User: What kind of surface does the minibinder cover on the tRNA-splicing endonuclease (endA) of Methanosarcina mazei?

Target sequence, possibly one domain of the protein: MNLLKTQLKGDRVLAGKEAVAELYKTGYFGRPKDDGLELSLVEAAYLQSRGKLDIELEGKLLGFRAFFEQASLRQQNFELKYIVYKDLKERGYYVQPSAADFRVYPRGSHPGKSAAKIFVHVLSERQPLSVKLLQESVASAENVHKQFILAVVDEESDLTFYEIKSASPKGEMPEPFPAVKADATFLEDRVIAWDAEASGALYSRGFYGKMLDPERLQLSLVESLYLFSRGVIVVRDRKGKIFSFDEFVEKASEIEGSFLRKYSAYKALRDSGHVVKTGFKFGTHFRVYRKVESIEKIPHSEYLVNVIPEDYEFRLPVMSGAVRLANSVRKRMLFAVEKGEEVEYLDIGRVKM

Starting binder, 81 residues: SPEVQEEIQKLLKEIQDLAKRAQEMGDPRAARLVQFLARGIKLLLERLLETGDELLLELAKQWIKRLEQRVKQLEQQAEEG

Predicted starting complex, target first:
């Protein structure tokens, strides 16, 4: 048998100069060195499984099982990385392993033709995903003009790929504060605006709330605080006393979990020219419209939005469910990350590799 | 109006001073709350400049007074802790 002989050393597999011609020049496996070819553990396992090389450790030939067990001890998440590497190779991609995970060439390209354009990070469905680390990873990829893809391995070793991008959604609504002032009352868990003319203008021109009857407008708490903060409505308690911001926020927070965080995203989306409505029917905080011209003919919303704190950890099955639902109704799924008074957006979508 | 503009600048200074007092307490949650409330009042004053609606001036004065009471309460709690 005329297989390439290689040596397992640390977290690498070393081959002689002949491997450069047989593996690197033909398939772009490994990294050429002055005295041969250096293979990552996933590349070596893949090539061994295809009968392309033999691997020795301290003079002993390792079968696939023995090598796989050695690689597992030498590299964190080796099993997950191997599953993803093998899948991408079988799909026809050129893949360069790195310390971070994989750099992948788009279809129709390879290392001799262009730079890798895709960064792939590997996780198990059981592992938490820090939003902070995710934002850092996405930013690093975007700073060098690379696409960021998360490869999630489920318990049956099936793969799901997500593209994750920073987003800056912009709406097309003009500044929609009608020149009106409405007297409103905080009742139970919502706010009622009483003035028929102002209520009609807020509803039909600003697309706030829902008409309770032809004369009265029912507002959500985030809608109410937004309008209240701009002096468009005056909000009173049942005794007629005008709320302060502090009092409103305090009462709203007792009623609605994460009220201030949800409000920060509501305000950011409205300020950037969107119409923003509850996403309850979709299991999200908001559904968001780029433009609405008429209450009589409301278009489909473009985004579903969930608001999360900056220290959030995704549970991947939950993230997957939200993304799948958004895709099934032809919307983009945005996660609005609250950072103090600022909001940053992640656009997460399922992609096929 | 020049008199309204002068009063708005005076109120903005008061808001800035209250936000600074909140930061000096060394409690990030209190500072963030006060900054959020102060920004809300600032936006109200900006709307006043755009519209001339005198109710907004009265609301801003009421909200600043409430904010000052809140800052004093937070300062007292910080001294006790």
């Amino acid at each position: 048998m005329n297989l390439l002989k290689t040596q397992l050393k640390g977290d690498r597999v070393l081959a002689g100069k002949e491997a450069v011609a047989e593996l690197y020049k033909t398939g772009y496996f490994g990294r050429p060195k002055d005295d041969g070819l250096e293979l990552s553990l996933v590349e070596a396992a893949y090539l061994q499984s295809r009968g392309k090389l033999d691997i020795e450790l301290e003079g002993k030939l390792l079968g696939f099982r023995a090598f796989f067990e050695q690689a597992s001890l030498r590299q964190q998440n080796f099993e997950l990385k191997y599953i993803v590497y093998k899948d991408l190779k079988e799909r026809g991609y050129y893949v360069q392993p790195s310390a971070a995970d994989f750099r992948v060439y788009p279809r129709g390209s390879h290392p001799g033709k262009s730079a890798a354009k895709i960064f792939v990070h590997v996780l198990s469905e059981r592992q938490p995903l820090s939003v902070k680390l995710l934002q850092e990873s996405v930013a690093s990829a975007e700073n060098v003009h690379k696409q960021f893809i998360l490869a999630v391995v489920d318990e049956e070793s099936d793969l799901t790929f997500y593209e994750i991008k920073s987003a800056s959604p912009k709406g097309e609504m003009p500044e929609p504060f009608p020149a009106v002032k409405a007297d409103a009352t905080f009742l139970e868990d919502r706010v009622i605006a009483w003035d028929a003319e102002a209520s009609g203008a807020l509803y039909s021109r600003g697309f706030y709330g829902k008409m309770l009857d032809p004369e009265r407008l029912q507002l959500s708490l985030v809608e109410s605080l937004y309008l209240f903060s701009r002096g468009v409505i005056v909000v009173r308690d049942r005794k007629g006393k005008i709320f302060s911001f502090d009092e409103f926020v305090e009462k709203a927070s007792e009623i609605e979990g994460s009220f201030l965080r949800k409000y920060s995203a509501y305000k950011a989306l409205r300020d950037s020219g969107h119409v923003v409505k509850t996403g309850f029917k979709f299991g999200t905080h908001f559904r968001v419209y780029r433009k609405v011209e008429s209450i009589e003919k409301i278009p489909h919303s473009e985004y579903l939005v969930n608001v999360i704190p900056e220290d959030y950890e995704f549970r991947l099955p939950v993230m997957s469910g939200a993304v799948r639902l958004a895709n099934s109704v032809r919307k983009r799924m945005l996660f609005a990350v609250e950072k103090g008074e600022e909001v940053e957006y992640l656009d997460i979508g399922r992609v096929k590799m | 109006s020049p008199e309204v503009q002068e009063e708005i600048q005076k109120l903005l200074k008061e808001i800035q001073d209250l936000a600074k007092r909140a930061q000096e307490m060394g409690d990030p949650r209190a500072a963030r709350l006060v900054q959020f409330l102060a920004r809300g009042i600032k936006l109200l004053l900006e709307r006043l400049l755009e519209t001339g609606d005198e109710l907004l001036l009265e609301l801003a004065k009421q909200w600043i007074k409430r904010l000052e009471q809140r800052v004093k309460q937070l300062e007292q709690q910080a001294e006790e802790g």

Reply: The surface is mostly helical, with adjoining loops, and mixes nonpolar, polar and charged side chains. Much of it lies from target Leu225 to Gly231 and from Ile242 to Lys267. Every structure and outcome here reflects a computed picture of the interface, and none is a laboratory measurement.

User: The starting design is the current lead. What happens with binder Leu44 to Phe, in helix 2?

Reply: The ranking is unchanged and remains poor. Neither the starting design nor this variant can be placed reliably on the target, so there are no contacts to compare. A larger, aromatic side chain here is not enough on its own, and the mutation is dropped.

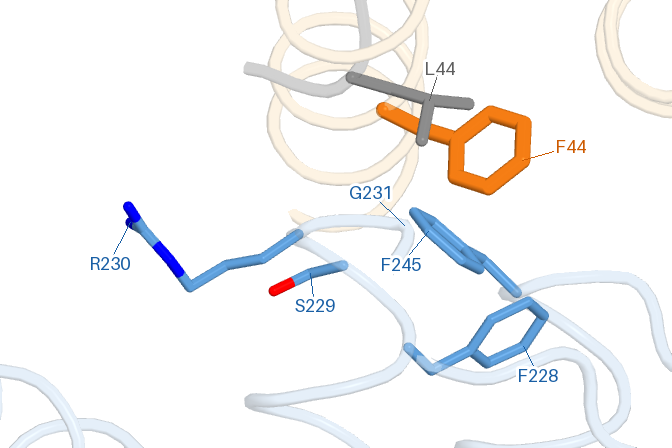
Binder Leu44 to Phe, with the old side chain gray, the new one orange, and target Phe228, Ser229, Arg230, Gly231 and Phe245 blue. Throughout, dashed lines are the polar contacts of just the one model drawn; the discussion ignores those that don't recur across predictions.

User: What about Arg32 to Tyr in helix 2, with Leu55 to Tyr and Gln62 to Val in helix 3?

Reply: This trial ranks just as low as the start. It adds aromatic rings and removes a positive charge, yet the binder's placement stays uncertain. The starting design remains the current lead.

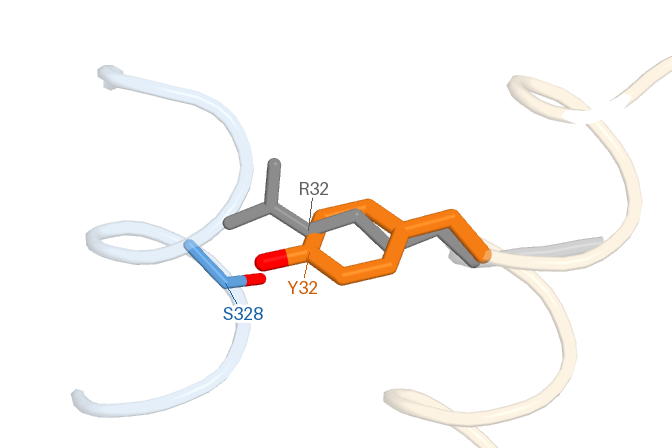
Binder Arg32 to Tyr near target Ser328, with the old binder laid onto the new pose.

User: How does Leu43 to Glu, in helix 2, fare?

Reply: It is expected to enhance affinity and becomes the current lead. With Leu43 the binder has no dependable position, whereas now it settles on the target and Glu43 forms a salt bridge with target Lys267. The mutation comes alone, so it earns the credit. Pairing opposite charges plausibly helps to orient the helix.

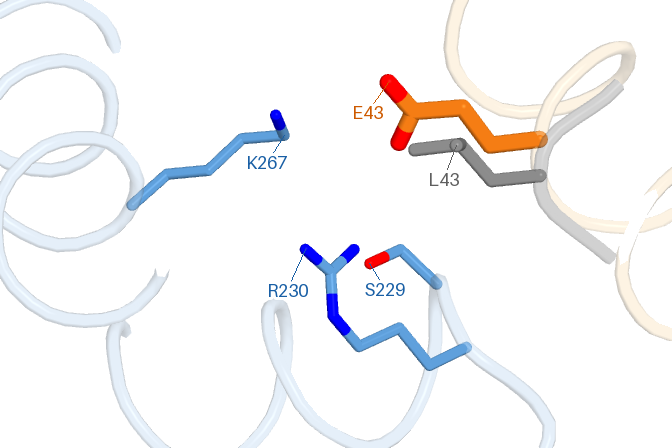
Binder Leu43 to Glu with target Ser229, Arg230 and Lys267.

User: What follows from Gly40 to Val and Glu43 to Leu in helix 2, with Trp63 to Phe in helix 3?

Reply: The result is a predicted loss. In the current lead, binder Gly40 grazes target Ser229 and Phe245, and binder Trp63 lies against target Phe228, Ser229, Ser244 and Phe245. The variant has no trustworthy placement. Undoing the salt bridge to target Lys267 is a likely contributor, but the other mutations may matter too. None is kept.

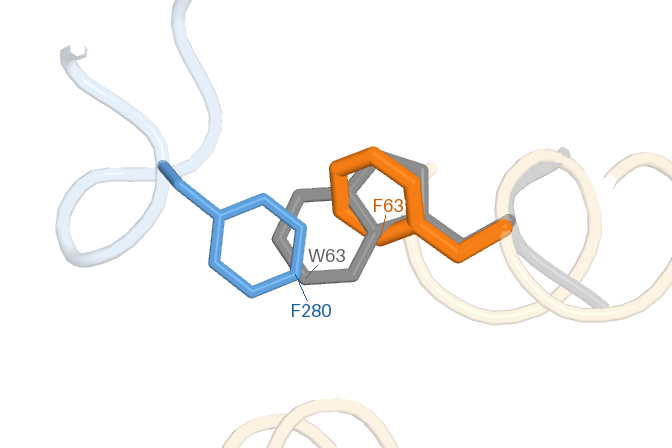
Binder Trp63 to Phe near target Phe280, with the old binder superimposed on the new pose.

User: And Gly40 to Asn, Glu43 to Trp, Leu44 to Phe and Trp63 to Met together?

Reply: They bring a large predicted gain, and all pass into the current lead. The binder shifts on the target. Where glycine offers almost nothing, Asn40 hydrogen bonds to target Ser229 and Tyr263 and rests on Phe245. Binder Trp43 gives up the salt bridge and lies against target Tyr263 and Lys267, so a charge at this position is not essential.

Binder Leu44 only brushes the target, but Phe44 presses on target Ser229, Gly231 and Phe245, with a hydrogen bond between its backbone and that of Ser229. The slimmer binder Met63 retains target Ser244 and Phe245. Elsewhere, binder Ile41 reaches target Phe245, and binder Leu59 reaches target Phe228 and Ile242. Binder Phe36 leaves Phe245, and binder Arg66 no longer rests on target Ser244 and Asp246. Better enclosure of the Phe245 ring may explain the gain, though no single mutation can be credited.

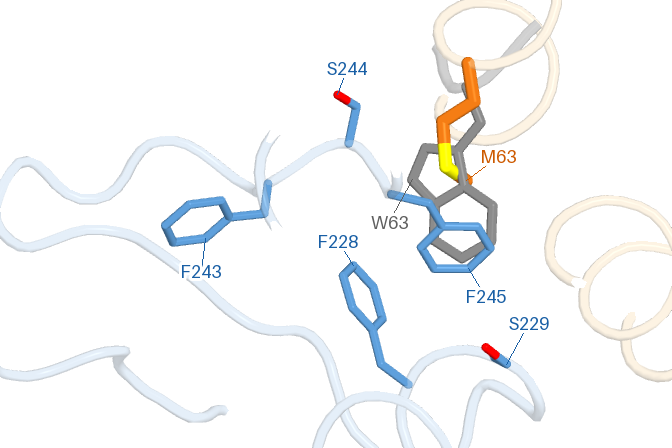
Binder Trp63 to Met with target Phe228, Ser229, Phe243, Ser244 and Phe245.

User: What do Asn40 to Ile, Leu49 to Met and Met63 to Phe do?

Reply: The combination is predicted to be very damaging and is discarded. The binder no longer docks reliably, so neither the hydrogen bonds of Asn40 nor the packing of Met63 has an identifiable replacement. Binder Leu49, in helix 2, has no consistent target contact beforehand. The trial cannot separate their effects.

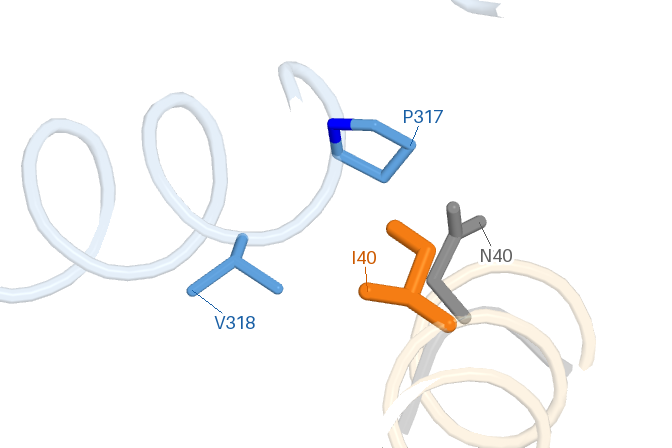
Binder Asn40 to Ile near target Pro317 and Val318, with the old binder laid onto the new pose.

User: What about Asn40 to Thr alone?

Reply: It ranks far lower, so Asn40 stays. The variant has no well-defined position on the target. Threonine can hydrogen bond, but it is shorter and branches next to the backbone, so it may fail to span target Ser229 and Tyr263 while offering little nonpolar surface in exchange.

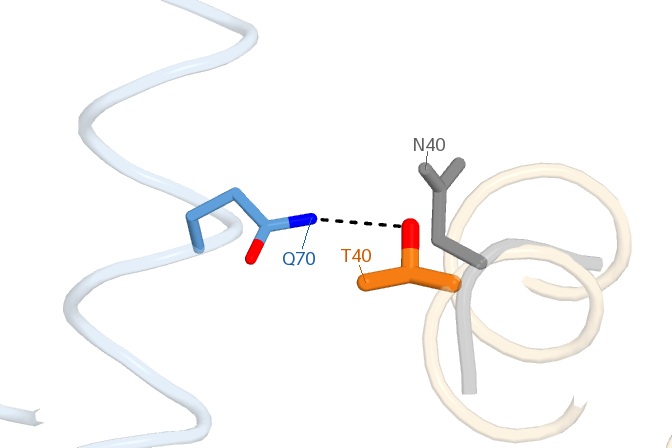
Binder Asn40 to Thr near target Gln70, with the old binder overlaid on the new pose.

User: How does Phe36 to Tyr with Asn40 to Met compare?

Reply: This pair is expected to reduce affinity sharply and is not kept. Binder Phe36, in helix 2, sits among target Leu225, Val249, Leu260 and Tyr263, a largely nonpolar patch where a hydroxyl could be costly to bury. Methionine also cannot reproduce the hydrogen bonds of Asn40. Either could matter, but the variant's placement is too uncertain to tell.

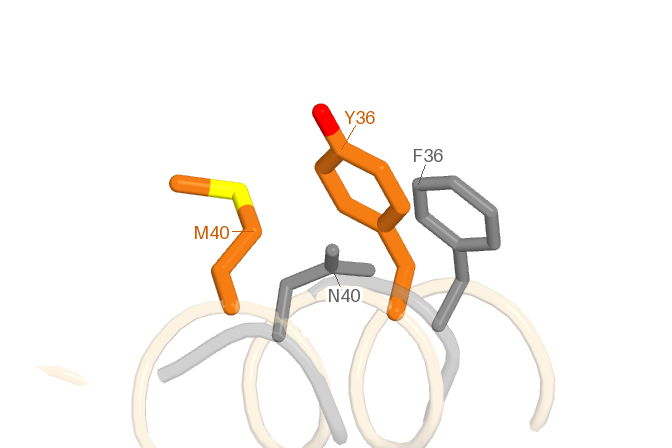
Binder Phe36 to Tyr and Asn40 to Met, with the old binder laid onto the new pose and no target residue close enough to draw.

User: What happens with Val4 to Ile, Asn40 to Ile, Leu59 to Ile and Met63 to Phe?

Reply: A large predicted loss follows, and the current lead stands. Binder Val4, in helix 1, makes no lasting target contact, while Leu59, in helix 3, lies on target Phe228 and Ile242. Reshaping Leu59 along with the interface residues Asn40 and Met63 may disturb the fit, but no credible arrangement emerges to show how.

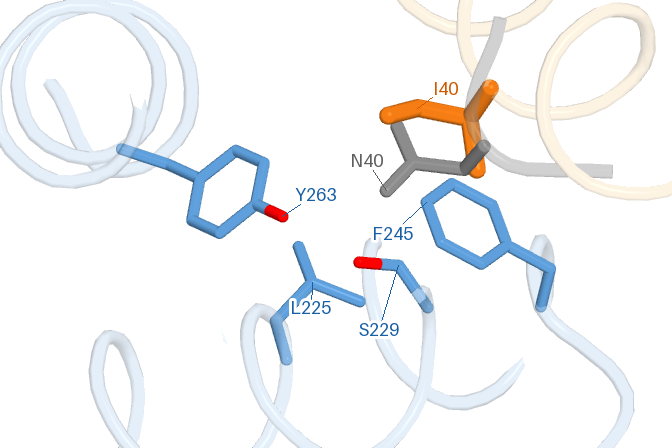
Binder Asn40 to Ile with target Leu225, Ser229, Phe245 and Tyr263.

User: And Gln23 to Lys, in helix 1, with Asn40 to Ile?

Reply: This trial ranks higher, and both mutations join the current lead. Binder Ile40 gives up the hydrogen bonds to target Ser229 and Tyr263 and nestles against Leu225 and Phe245, suitable partners for a nonpolar side chain. Binder Leu37 gains target Val249, and binder Met63 takes over from Leu59 at target Phe228. Binder Arg47 loses a hydrogen bond to the backbone of target Arg230.

Binder position 23 has no regular target contact in either form. Ile40 also appears in combinations that rank far lower, so its value seems to depend on the accompanying mutations, in a way the contacts do not explain.

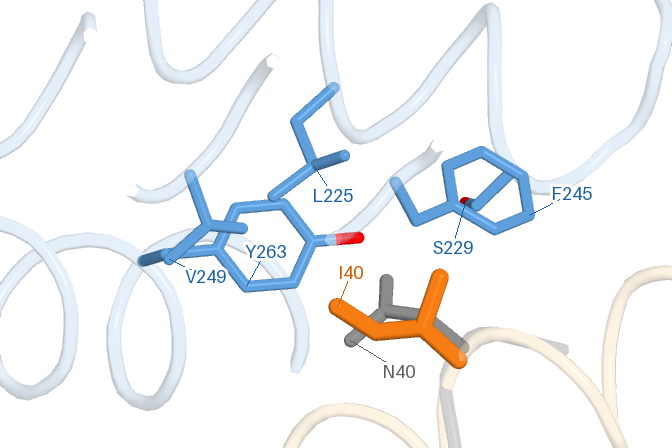
Binder Asn40 to Ile with target Leu225, Ser229, Phe245, Val249 and Tyr263.

User: What about Arg39 to Met and Trp43 to Glu in helix 2, with Gln73 to Arg in helix 3?

Reply: The set is predicted to be advantageous and is carried forward. Beforehand, binder Trp43 spreads over target Phe177, Tyr226, Ser229, Arg230 and Lys267. Glu43 instead lies against Arg230 and forms a salt bridge with it, which suits this positively charged patch. Binder Arg39 touches target Glu341, whereas Met39 has no stable partner, and neither residue at position 73 has one. Binder Asp53 now rests on target Lys181, and Met63 loses target Phe228. Charge pairing may drive the gain, but it is not tested separately here.

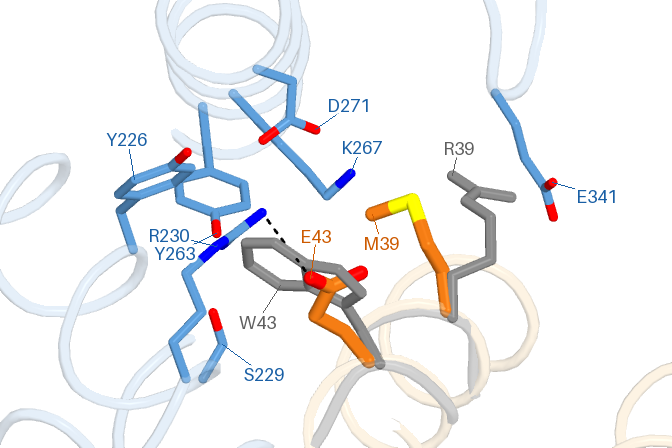
Binder Trp43 to Glu and Arg39 to Met with target residues including Tyr226, Arg230, Lys267 and Glu341.

User: What does Asp53 to Trp, in the loop between helices 2 and 3, do?

Reply: Affinity is expected to fall steeply, so Asp53 is retained. The aspartate forms a salt bridge with target Lys181. Tryptophan touches Lys181 and target Gly231 but cannot pair with the charge. Binder Leu56 moves from Lys181 to target Val234, while binder Ile40 and Arg47 gain target Tyr263 and Phe177, respectively. The added packing apparently fails to repay the lost salt bridge or the cost of a bulky ring in the loop.

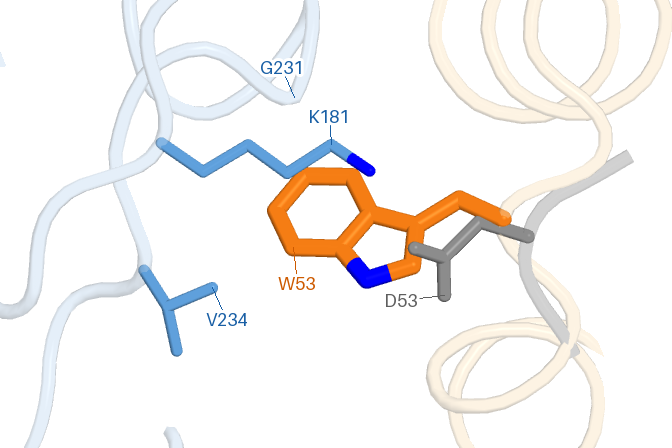
Binder Asp53 to Trp with target Lys181, Gly231 and Val234.

User: How do Met25 to Leu, in a loop, and Met63 to Phe fare?

Reply: They give a slight predicted gain, and both are kept. Binder position 25 has no persistent target contact either way. Phe63 meets target Ser244 and Phe245 just as methionine does, perhaps with a firmer fit from its rigid ring. Binder Met39 also reaches target Tyr263, and binder Arg66 reaches Ser244. Neither mutation is isolated, and Phe63 also occurs in earlier losses, so any benefit seems to depend on context.

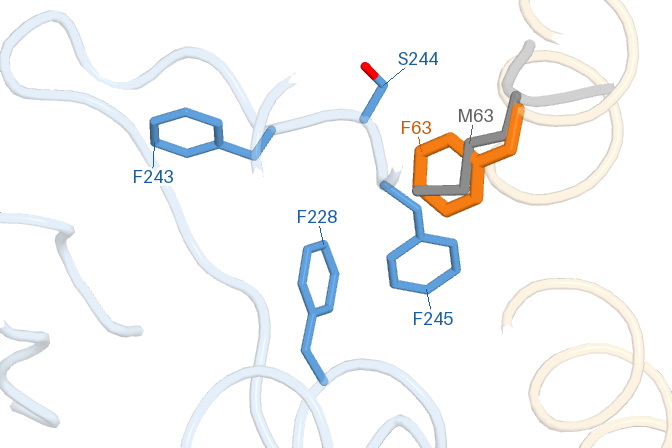
Binder Met63 to Phe with target Phe228, Phe243, Ser244 and Phe245.

User: What about Val4 to Ile with Leu55 to Phe?

Reply: The pair ranks slightly higher and becomes the current lead. Binder Leu55 only skims target Lys181, while Phe55 lies against both Lys181 and target Ile242. Position 4 still has no regular partner. Binder Arg32 and Glu43 lose their packing against target Leu260 and Arg230, respectively. The ring's wider coverage is a plausible cause of the gain, though Ile4 could contribute indirectly.

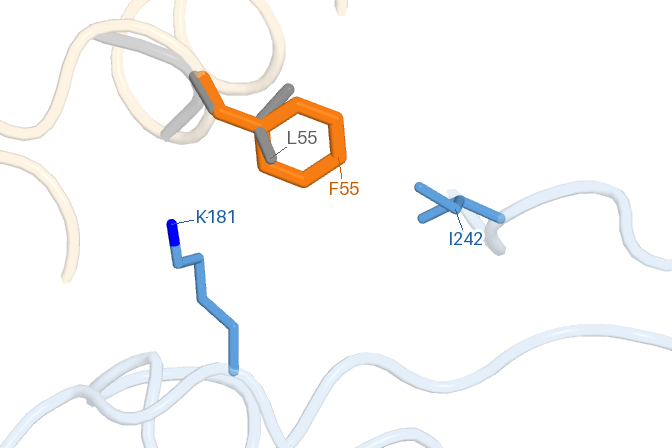
Binder Leu55 to Phe with target Lys181 and Ile242.

User: Which design is best overall, and what does this target want from a binder?

Reply: The current lead is best, ranking far above the start with a confidently predicted interface.

Its sequence is: SPEIQEEIQKLLKEIQDLAKRAKELGDPRAARLVQFLAMIIKEFLERLLETGDEFLLELAKQFIKRLEQRVKRLEQQAEEG

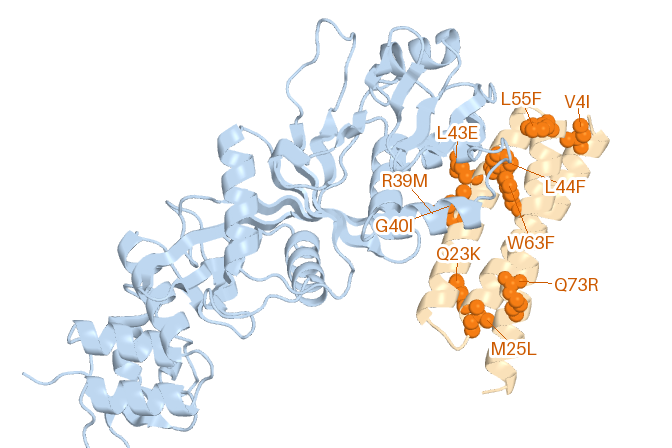
The whole final complex, with the target pale blue, the binder pale orange, and side chains that differ from the start as orange spheres.

The predictions favor a nonpolar center built from binder helices 2 and 3. Binder Leu37, Ile40, Ile41, Phe44 and Phe63 surround target Phe245. Binder Phe36 covers target Leu225, Val249, Leu260 and Tyr263, and binder Phe55 and Leu59 cover target Ile242.

Around that center, they favor complementary charges. Binder Glu43 pairs with target Arg230 and Lys267, and binder Asp53 with target Lys181, and single mutations support both acids. Binder Arg32 pairs with target Glu338, Arg66 with target Asp246 and Glu247, and Arg70 with target Asp246 and Glu250, though no trial isolates these. Binder Arg32 and Arg47 also sit near like charges, target Arg261 and Arg230, so the match is imperfect.

On the binder, the predictions argue against Leu43, Trp53 and Thr40, and against Tyr36 combined with Met40. Position 40 needs particular care: they favor either asparagine for hydrogen bonding or isoleucine for packing, with isoleucine ranking well only in some sequence backgrounds.